# Tuning a minibinder against an RlpA-like barrel

A glycine has no side chain to offer a binder, but it leaves its backbone unusually accessible. One such glycine sat in a loop at the binding site of this target, the RlpA-like protein double-psi beta-barrel domain-containing protein from Allacma fusca. The starting design, a 71-residue minibinder, met it backbone to backbone. All structures and binding outcomes described here were computed rather than measured.

Target sequence: MAGYQTLLVLSLCFMAGSQAAKCVYYGSPSETGEQTATGESFNPMGMTTAALPYLPFGTMLQVTNQRTGGSIVVRVNDRFGAPPSEDTLDLTYGAFGALANHDDGVFPCTYTIMN

Starting binder: MRIISVRVYEEDGRLHALVRVRGGRFRTDDADVEIIPGARPGRTLVFIYRNFPSREEARRVAEEIVRRLAQ

Computed backbone of the complex, before any changes:
Amino acid sequence: MAGYQTLLVLSLCFMAGSQAAKCVYYGSPSETGEQTATGESFNPMGMTTAALPYLPFGTMLQVTNQRTGGSIVVRVNDRFGAPPSEDTLDLTYGAFGALANHDDGVFPCTYTIMN
Amino acid sequence: MRIISVRVYEEDGRLHALVRVRGGRFRTDDADVEIIPGARPGRTLVFIYRNFPSREEARRVAEEIVRRLAQ
């Protein structure tokens, strides 16, 4: 009996590629009690971000600081009131601080979708 | 209108500013200024894409620009 192997195309549900963006932040360590666009309580030290509408809420992003190569994972849970002209992530205070000094205010980043 | 923060950043060797504000309403015809409504009503990001000569001047002038744009 001849055996044969079915070639399975394993589609790892990884991102199609990285997207360039501007990374900024909002909030401060003492800001609590407000709600994000998803209705959850804003956690300034959480690993979350506001993002443009083509990124659904709950999307997990691997965010990389282009200047340092440092990387974190954040969840999209908020929105801008209107989309910026350039793709932009408005990271929480804590998420931004994991990738850059807060005095930098802005850094060039890339992100990939992890789901 | 209250300025929450003024951050100076470098992009391609140029110093720009980002100002975050609470309250106020903003309009501009200046091509170097982008006004972005934040996630919540009354919160606004103002990017100022000028090549400021120093971080100290960037902070001071960026605040002045934003106060003049506020209605």
């Amino acid at each position: 009996m001849a055996g044969y192997q079915t070639l399975l195309v394993l589609s790892l549900c990884f991102m199609a590629g990285s997207q360039a963006a501007k990374c900024v932040y909002y909030g401060s360590p003492s800001e609590t009690g407000e709600q994000t666009a998803t209705g959850e309580s804003f956690n300034p030290m959480g690993m979350t971000t506001a993002a443009l509408p083509y990124l659904p809420f709950g999307t997990m992003l691997q965010v990389t600081n282009q200047r340092t190569g440092g990387s974190i994972v954040v969840r999209v849970n908020d929105r801008f009131g209107a989309p910026p002209s350039e793709d932009t992530l408005d990271l929480t205070y804590g998420a931004f601080g994991a990738l850059a000094n807060h005095d930098d205010g802005v850094f060039p980043c890339t992100y990939t979708i992890m789901n | 209108m209250r300025i929450i923060s003024v951050r100076v950043y470098e992009e391609d060797g140029r110093l720009h500013a980002l100002v975050r504000v609470r309250g106020g309403r903003f309009r501009t015809d200046d091509a170097d200024v982008e006004i972005i409504p934040g996630a919540r009503p009354g919160r606004t990001l103002v990017f100022i894409y000028r090549n400021f000569p120093s971080r100290e001047e960037a902070r001071r002038v960026a605040e002045e620009i934003v106060r003049r744009l506020a209605q």

That glycine was the target's Gly81, and the binder faced the surrounding site with four strands and their loops. A script chose the mutations and made each variant from the best design so far, called the parent.

## Glu11 to Asn and Tyr49 to Phe

In the binder's first strand, Glu11 sat near the like-charged target Glu86, while loop residue Tyr49 hydrogen-bonded to target Lys22. Mutating Glu11 to Asn and Tyr49 to Phe was predicted to diminish binding sharply. No reliable pose emerged. Any relief from charge repulsion may have been outweighed by the loss of the tyrosine's hydroxyl.

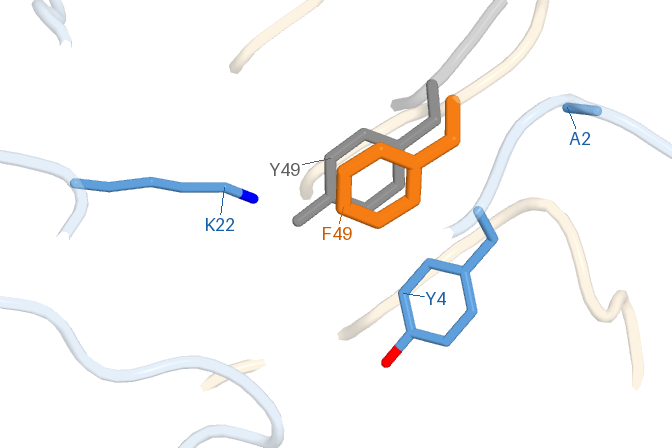
Binder Tyr49 to Phe near target Ala2, Tyr4 and Lys22, with the old side chain gray, the new one orange and target residues blue. Each close-up shows one of several predicted models, with close polar atoms joined by dashes; the text goes by what most predictions agree on, which may be fewer bonds.

## Glu34 to Leu and Leu45 to Ile

The binder's Glu34, in the third strand, hydrogen-bonded to the side chain and backbone of target Ser85. Leu45, in the fourth, only grazed target Val24 and Phe80. Changing Glu34 to Leu and Leu45 to Ile diminished predicted binding and left the binder's placement uncertain. Leucine's side chain cannot form hydrogen bonds, a plausible cause, though either mutation could have contributed.

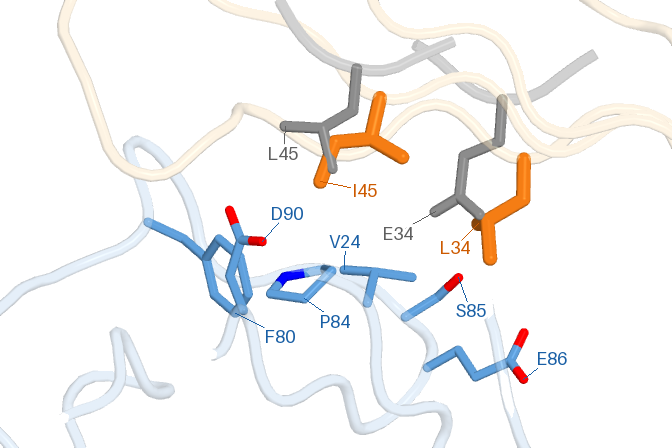
Binder Glu34 to Leu and Leu45 to Ile, with target Val24, Phe80 and Ser85.

## Ile36 to Leu

Mutating Ile36 to Leu moved a single branch on a third-strand side chain that had rested against target Pro84. This was predicted to diminish binding greatly, and the new contacts could not be trusted. Since both residues are hydrophobic and equal in size, shape or isoleucine's preference for strands probably mattered.

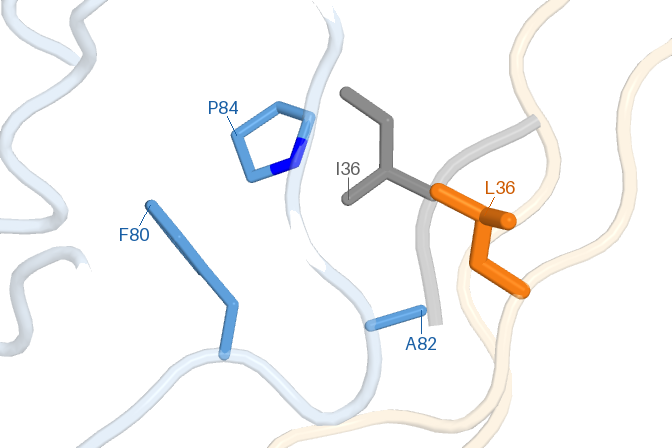
Binder Ile36 to Leu beside target Phe80, Ala82 and Pro84.

## Ile36 to Leu and Pro37 to Ile

This variant combined Ile36 to Leu, at the contact with target Pro84, with Pro37 to Ile next door. The proline had lain against target Gly81 and Ala82 and shared a backbone hydrogen bond with the glycine. Predicted binding was essentially unchanged, and the starting design remained the parent.

Ile37 kept the proline's contacts, and Leu36 touched target Phe80, Pro84 and Thr88. Elsewhere, binder Arg22 and Glu34 gained salt bridges to target Glu31 and Lys22, respectively, while some contact with target Val24 and Ser85 was lost. Replacing the rigid proline apparently compensated for the leucine, perhaps by letting the strand adjust.

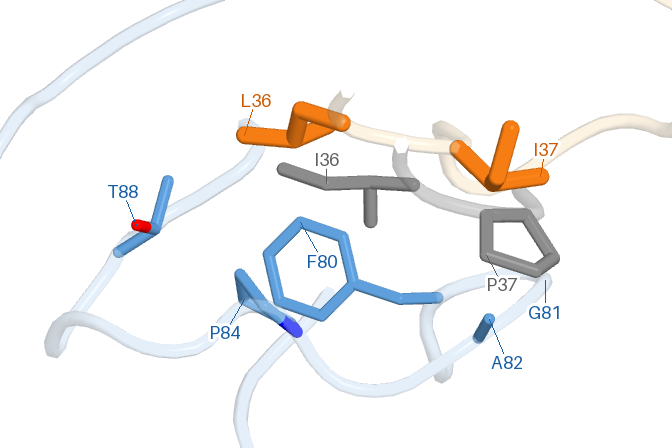
Binder Ile36 to Leu and Pro37 to Ile, with target Phe80, Gly81, Ala82, Pro84 and Thr88.

## Arg40 to Asp and Arg43 to Phe

Arg40, in a binder loop, formed a salt bridge with the target's Glu34, and fourth-strand Arg43 lightly brushed target Glu31. With Arg40 changed to Asp and Arg43 to Phe, predicted binding diminished steeply. The complex could not be modelled with confidence, but turning a salt bridge into a pair of facing acids was a likely liability.

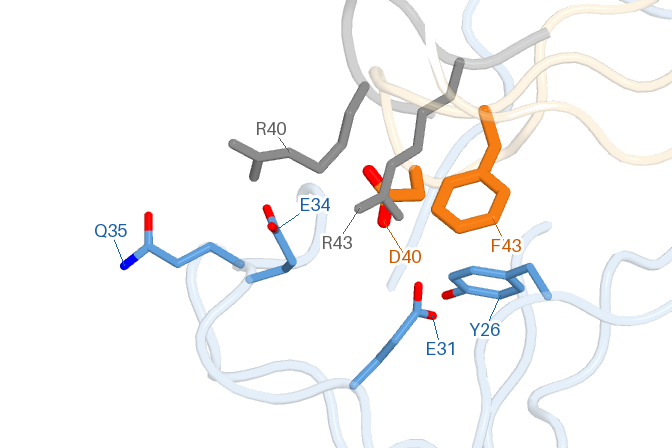
Binder Arg40 to Asp and Arg43 to Phe near target Tyr26, Glu31, Glu34 and Gln35.

## Gly38 to Asp and Arg40 to Asn

In the same binder loop, Gly38 made a backbone hydrogen bond with target Gly81. Gly38 to Asp was paired with Arg40 to Asn, at the salt bridge to target Glu34. Together they were predicted to diminish binding, and no dependable structure resulted. Asparagine lacks the charge for that bridge, and replacing glycine may also have restricted the loop's shape.

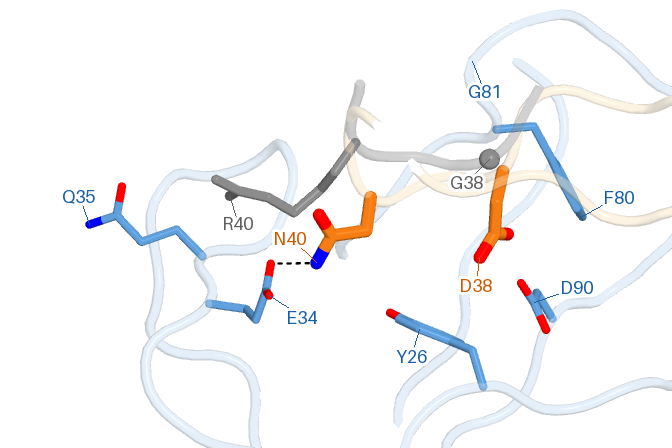
Binder Gly38 to Asp and Arg40 to Asn, with target Glu34, Phe80, Gly81 and Asp90.

## Tyr49 to Phe

On its own, Tyr49 to Phe removed just the binder hydroxyl that hydrogen-bonded to target Lys22. It was predicted to diminish binding severely, leaving the pose unresolved. This mutation was therefore enough to produce a loss like the first variant's, which suggested that the bond to the lysine helped anchor the binder.

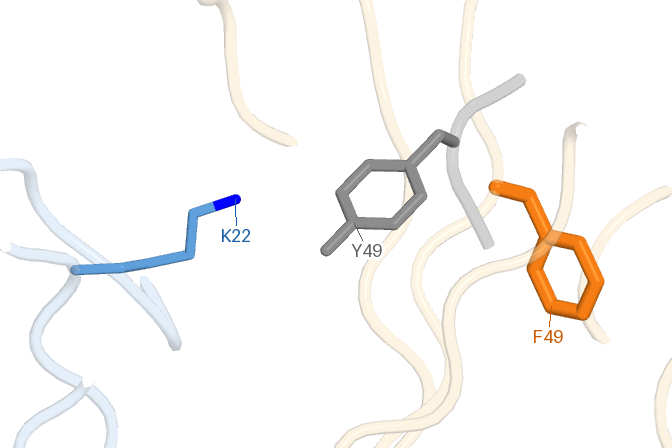
Binder Tyr49 to Phe beside target Lys22.

## Glu34 to Gln

Changing the binder's Glu34 to Gln kept the size of the side chain that bonded to target Ser85 but removed its charge. Predicted binding diminished, with no clear docking arrangement. Glutamine can still form hydrogen bonds, so this spot seemed to prefer a carboxylate, the stronger acceptor. That reading also fit the earlier variant with leucine here.

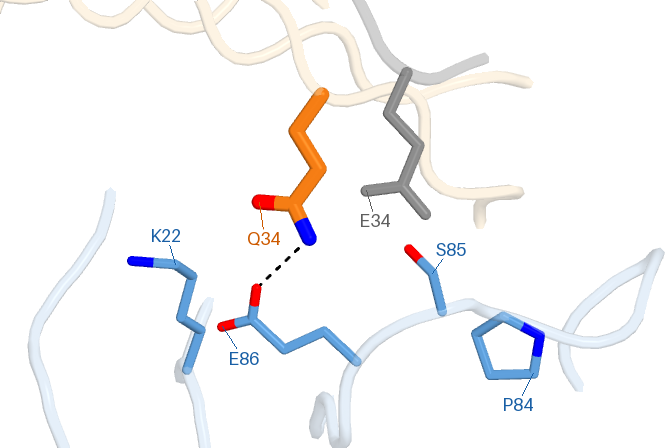
Binder Glu34 to Gln near target Lys22, Pro84, Ser85 and Glu86.

## Arg40 to Asp and Phe47 to Tyr

Phe47, in the binder's fourth strand, leaned on target Lys22 and Val24. Mutating Phe47 to Tyr along with Arg40 to Asp, at the bridge to target Glu34, was predicted to diminish binding heavily. There was no trustworthy interface to inspect. Charge reversal was again a suspect, and the effect of the added hydroxyl could not be separated from it.

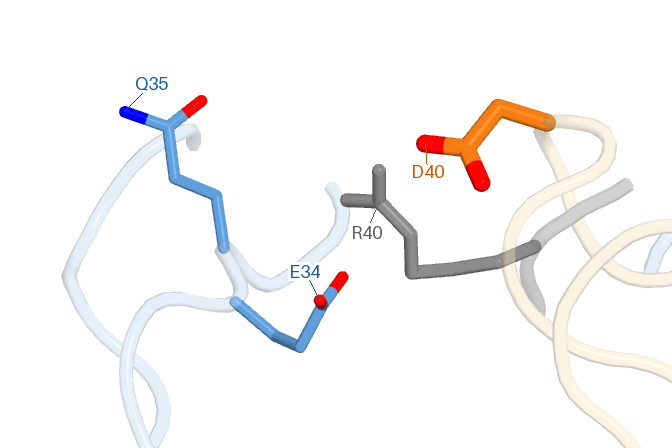
Binder Arg40 to Asp beside target Glu34 and Gln35.

## Leu18 to Phe

From the binder's second strand, Leu18 nestled against target Val24 and Val106. Enlarging Leu18 to Phe greatly diminished predicted binding. The binder found no convincing position, perhaps because a rigid aromatic ring was too bulky for the space by the valines.

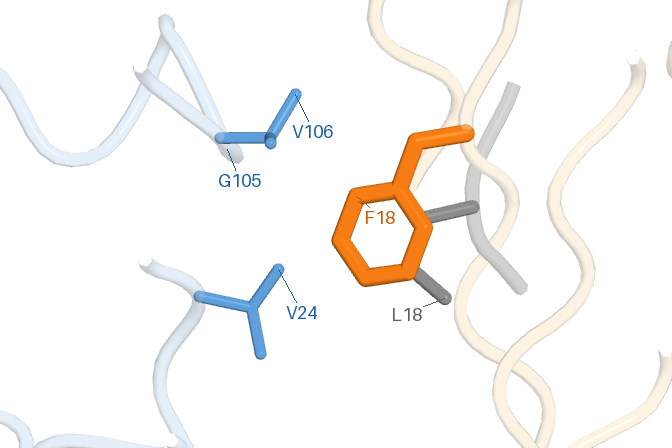
Binder Leu18 to Phe, with target Val24, Gly105 and Val106.

## Glu34 to Leu and Ile36 to Tyr

Glu34 to Leu and Ile36 to Tyr altered the binder residues that met target Ser85 and Pro84, respectively. The pair was predicted to diminish binding sharply. With the pose in doubt, the likely explanation was some mix of lost hydrogen bonds and a large ring crowding the target's loop.

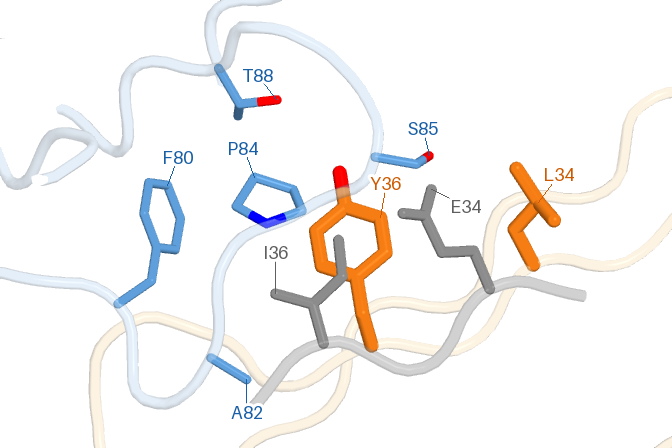
Binder Glu34 to Leu and Ile36 to Tyr near target Phe80, Pro84 and Ser85.

## Arg20 to Lys and Phe47 to Glu

The binder's second-strand Arg20 lay against target Tyr25, hydrogen-bonded to its backbone and formed a salt bridge with target Asp90. This variant changed Arg20 to Lys and Phe47, the neighbour of target Lys22 and Val24, to Glu. Predicted binding diminished by a wide margin, and no credible complex formed. Lysine keeps the charge but lacks arginine's broad hydrogen-bonding head, while glutamate gives up hydrophobic surface. Either could have been responsible.

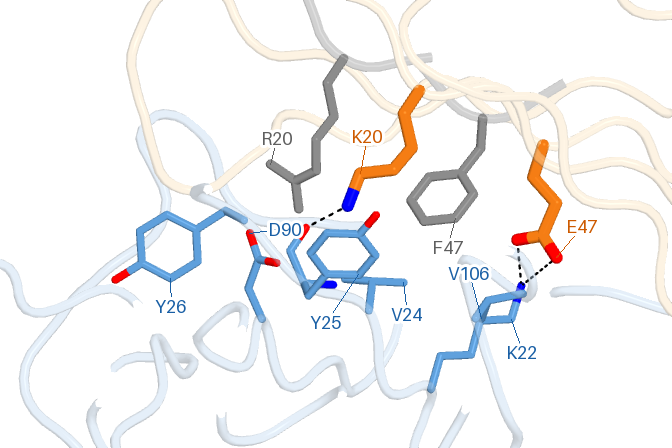
Binder Arg20 to Lys and Phe47 to Glu, with target Lys22, Val24, Tyr25 and Asp90.

## Leu18 to His and Leu45 to Ile

Leu18 to His changed the binder's contact with target Val24 and Val106, and Leu45 to Ile changed its glancing one with Val24 and Phe80. The variant was predicted to diminish binding strongly. Its geometry was uncertain, but a polar ring probably suited the valines poorly. Ile45, never tested alone, may have shared the blame.

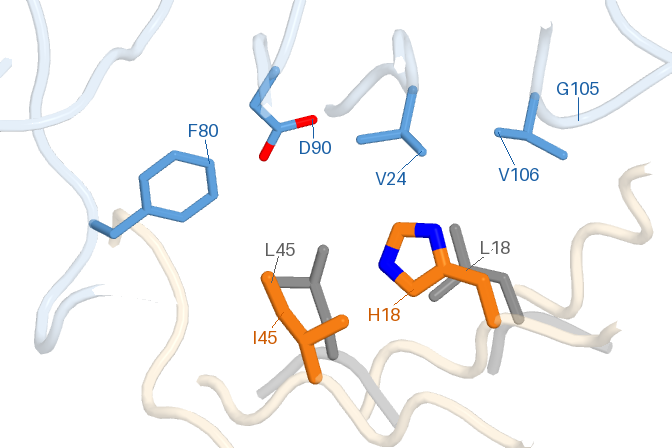
Binder Leu18 to His and Leu45 to Ile near target Val24, Phe80 and Val106.

## Arg20 to Tyr and Phe47 to His

Arg20 to Tyr replaced the binder's link to target Tyr25 and Asp90, and Phe47 to His replaced the ring against target Lys22 and Val24. Predicted binding diminished drastically, without a settled pose. Tyrosine cannot supply the salt bridge and histidine is more polar than phenylalanine, so both contacts may have suffered.

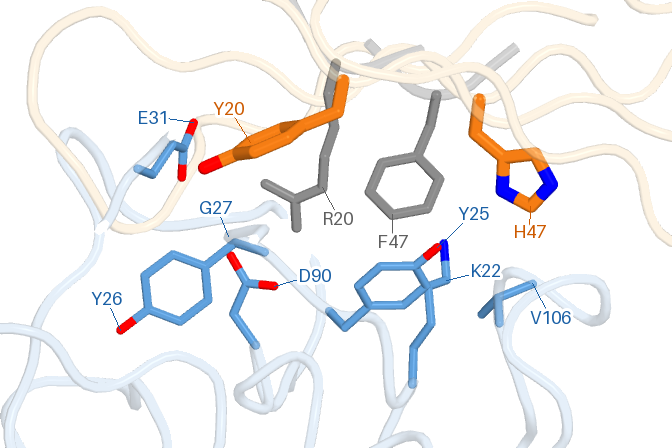
Binder Arg20 to Tyr and Phe47 to His, with target Lys22, Tyr25, Tyr26 and Asp90.

## Phe26 to Leu and Arg43 to Asp

The binder's Phe26 sat in a loop with no consistent target contact, and Arg43 only skimmed target Glu31. Mutating Phe26 to Leu and Arg43 to Asp was predicted to boost binding greatly, and this variant became the parent.

Neither new residue held a lasting contact with the target. Instead, binder Arg22 gained a salt bridge with target Glu31, and binder Arg7 gained a hydrogen bond to the backbone of target His102. Removing a nearby positive charge may have helped Arg22 settle. However, that bridge had appeared before without a net gain, so the explanation was incomplete, and neither mutation could be credited alone.

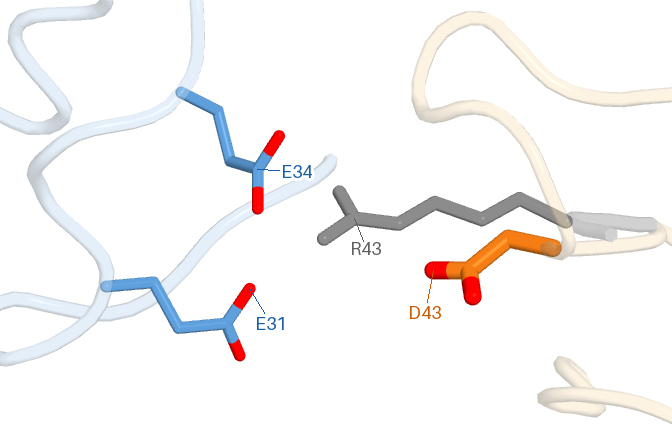
Binder Arg43 to Asp, with target Glu31 and Glu34.

## Tyr9 to Trp and Ile36 to Met

In the new parent, first-strand Tyr9 touched target Val106, and Ile36 still rested on target Pro84. Changing Tyr9 to Trp and Ile36 to Met was predicted to diminish binding steeply, so neither was kept.

Trp9 retained the valine contact, and Met36 reached target Phe80, Pro84 and Thr88. But binder Leu18 lost target Val24, and binder Glu34, although it gained a bridge to target Lys22, lost its bond to the Ser85 backbone and sat near the like-charged Glu86. The new side chains may have nudged the binder out of its better fit.

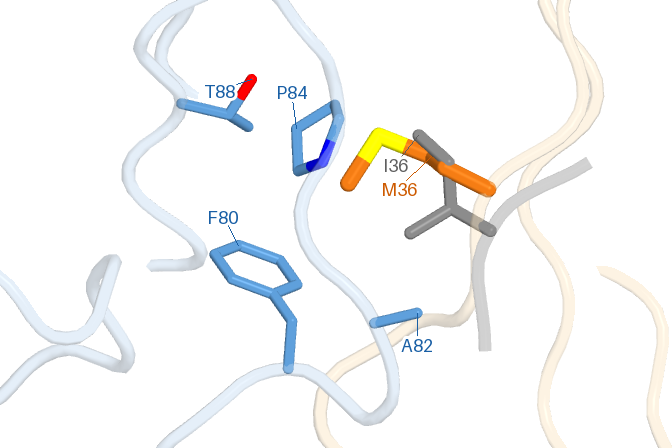
Binder Ile36 to Met beside target Phe80, Ala82, Pro84 and Thr88.

## Arg7 to His

Arg7, in the parent's first strand, hydrogen-bonded to target Tyr25 and the His102 backbone and lay against Asp103 and Gly105. Mutating Arg7 to His was predicted to boost binding, and the change was carried forward.

His7 preserved the contacts with target His102, Asp103 and Gly105, and it packed against Tyr25 in place of the hydrogen bond. A compact ring may have filled this spot while giving up less freedom of motion than a long arginine.

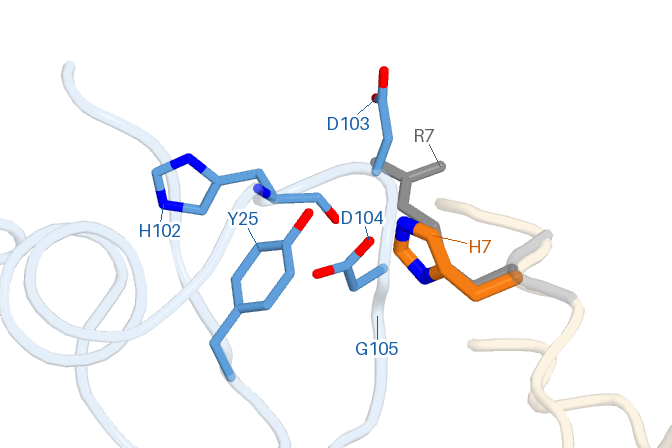
Binder Arg7 to His, with target Tyr25, His102, Asp103 and Gly105.

## The final design

The best design carried Arg7 to His, Phe26 to Leu and Arg43 to Asp. Together, these were predicted to boost binding far beyond the start, with a confidently modelled interface.

Final binder: MRIISVHVYEEDGRLHALVRVRGGRLRTDDADVEIIPGARPGDTLVFIYRNFPSREEARRVAEEIVRRLAQ

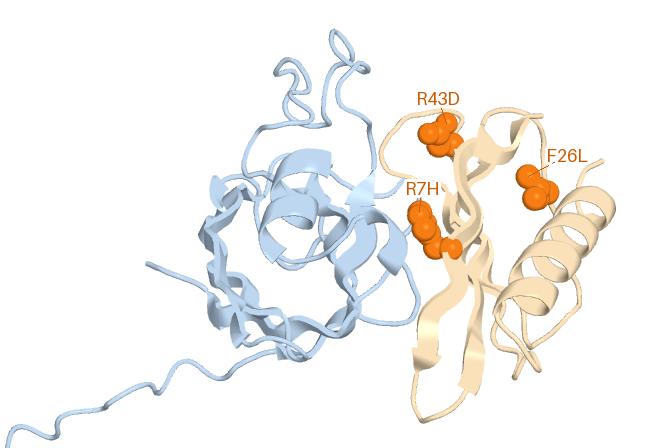
The whole final complex, with the target pale blue, the binder pale orange and the side chains that differ from the start as orange spheres.

## What this target wanted from a binder

The predictions most clearly favored the binder residues tested by single mutations: Tyr49 with its hydroxyl at target Lys22, an acidic Glu34 at target Ser85, a modestly sized aliphatic Leu18 at target Val24 and Val106, and a compact His7 by target Tyr25 and His102. Against target Pro84 they favored the beta-branched Ile36, with leucine tolerated only alongside Pro37 to Ile.

Paired mutations gave more tentative support to keeping binder Arg20 and Arg40 opposite target Asp90 and Glu34, Phe47 against target Lys22, and Gly38 bonded to the backbone of target Gly81. Binder Leu26 and Asp43 were favored as a pair.

The predictions argued against removing polar anchors, placing an acid opposite an acid, or enlarging side chains that already fit. The one large predicted gain came from positions that hardly met the target, with the established contacts left in place.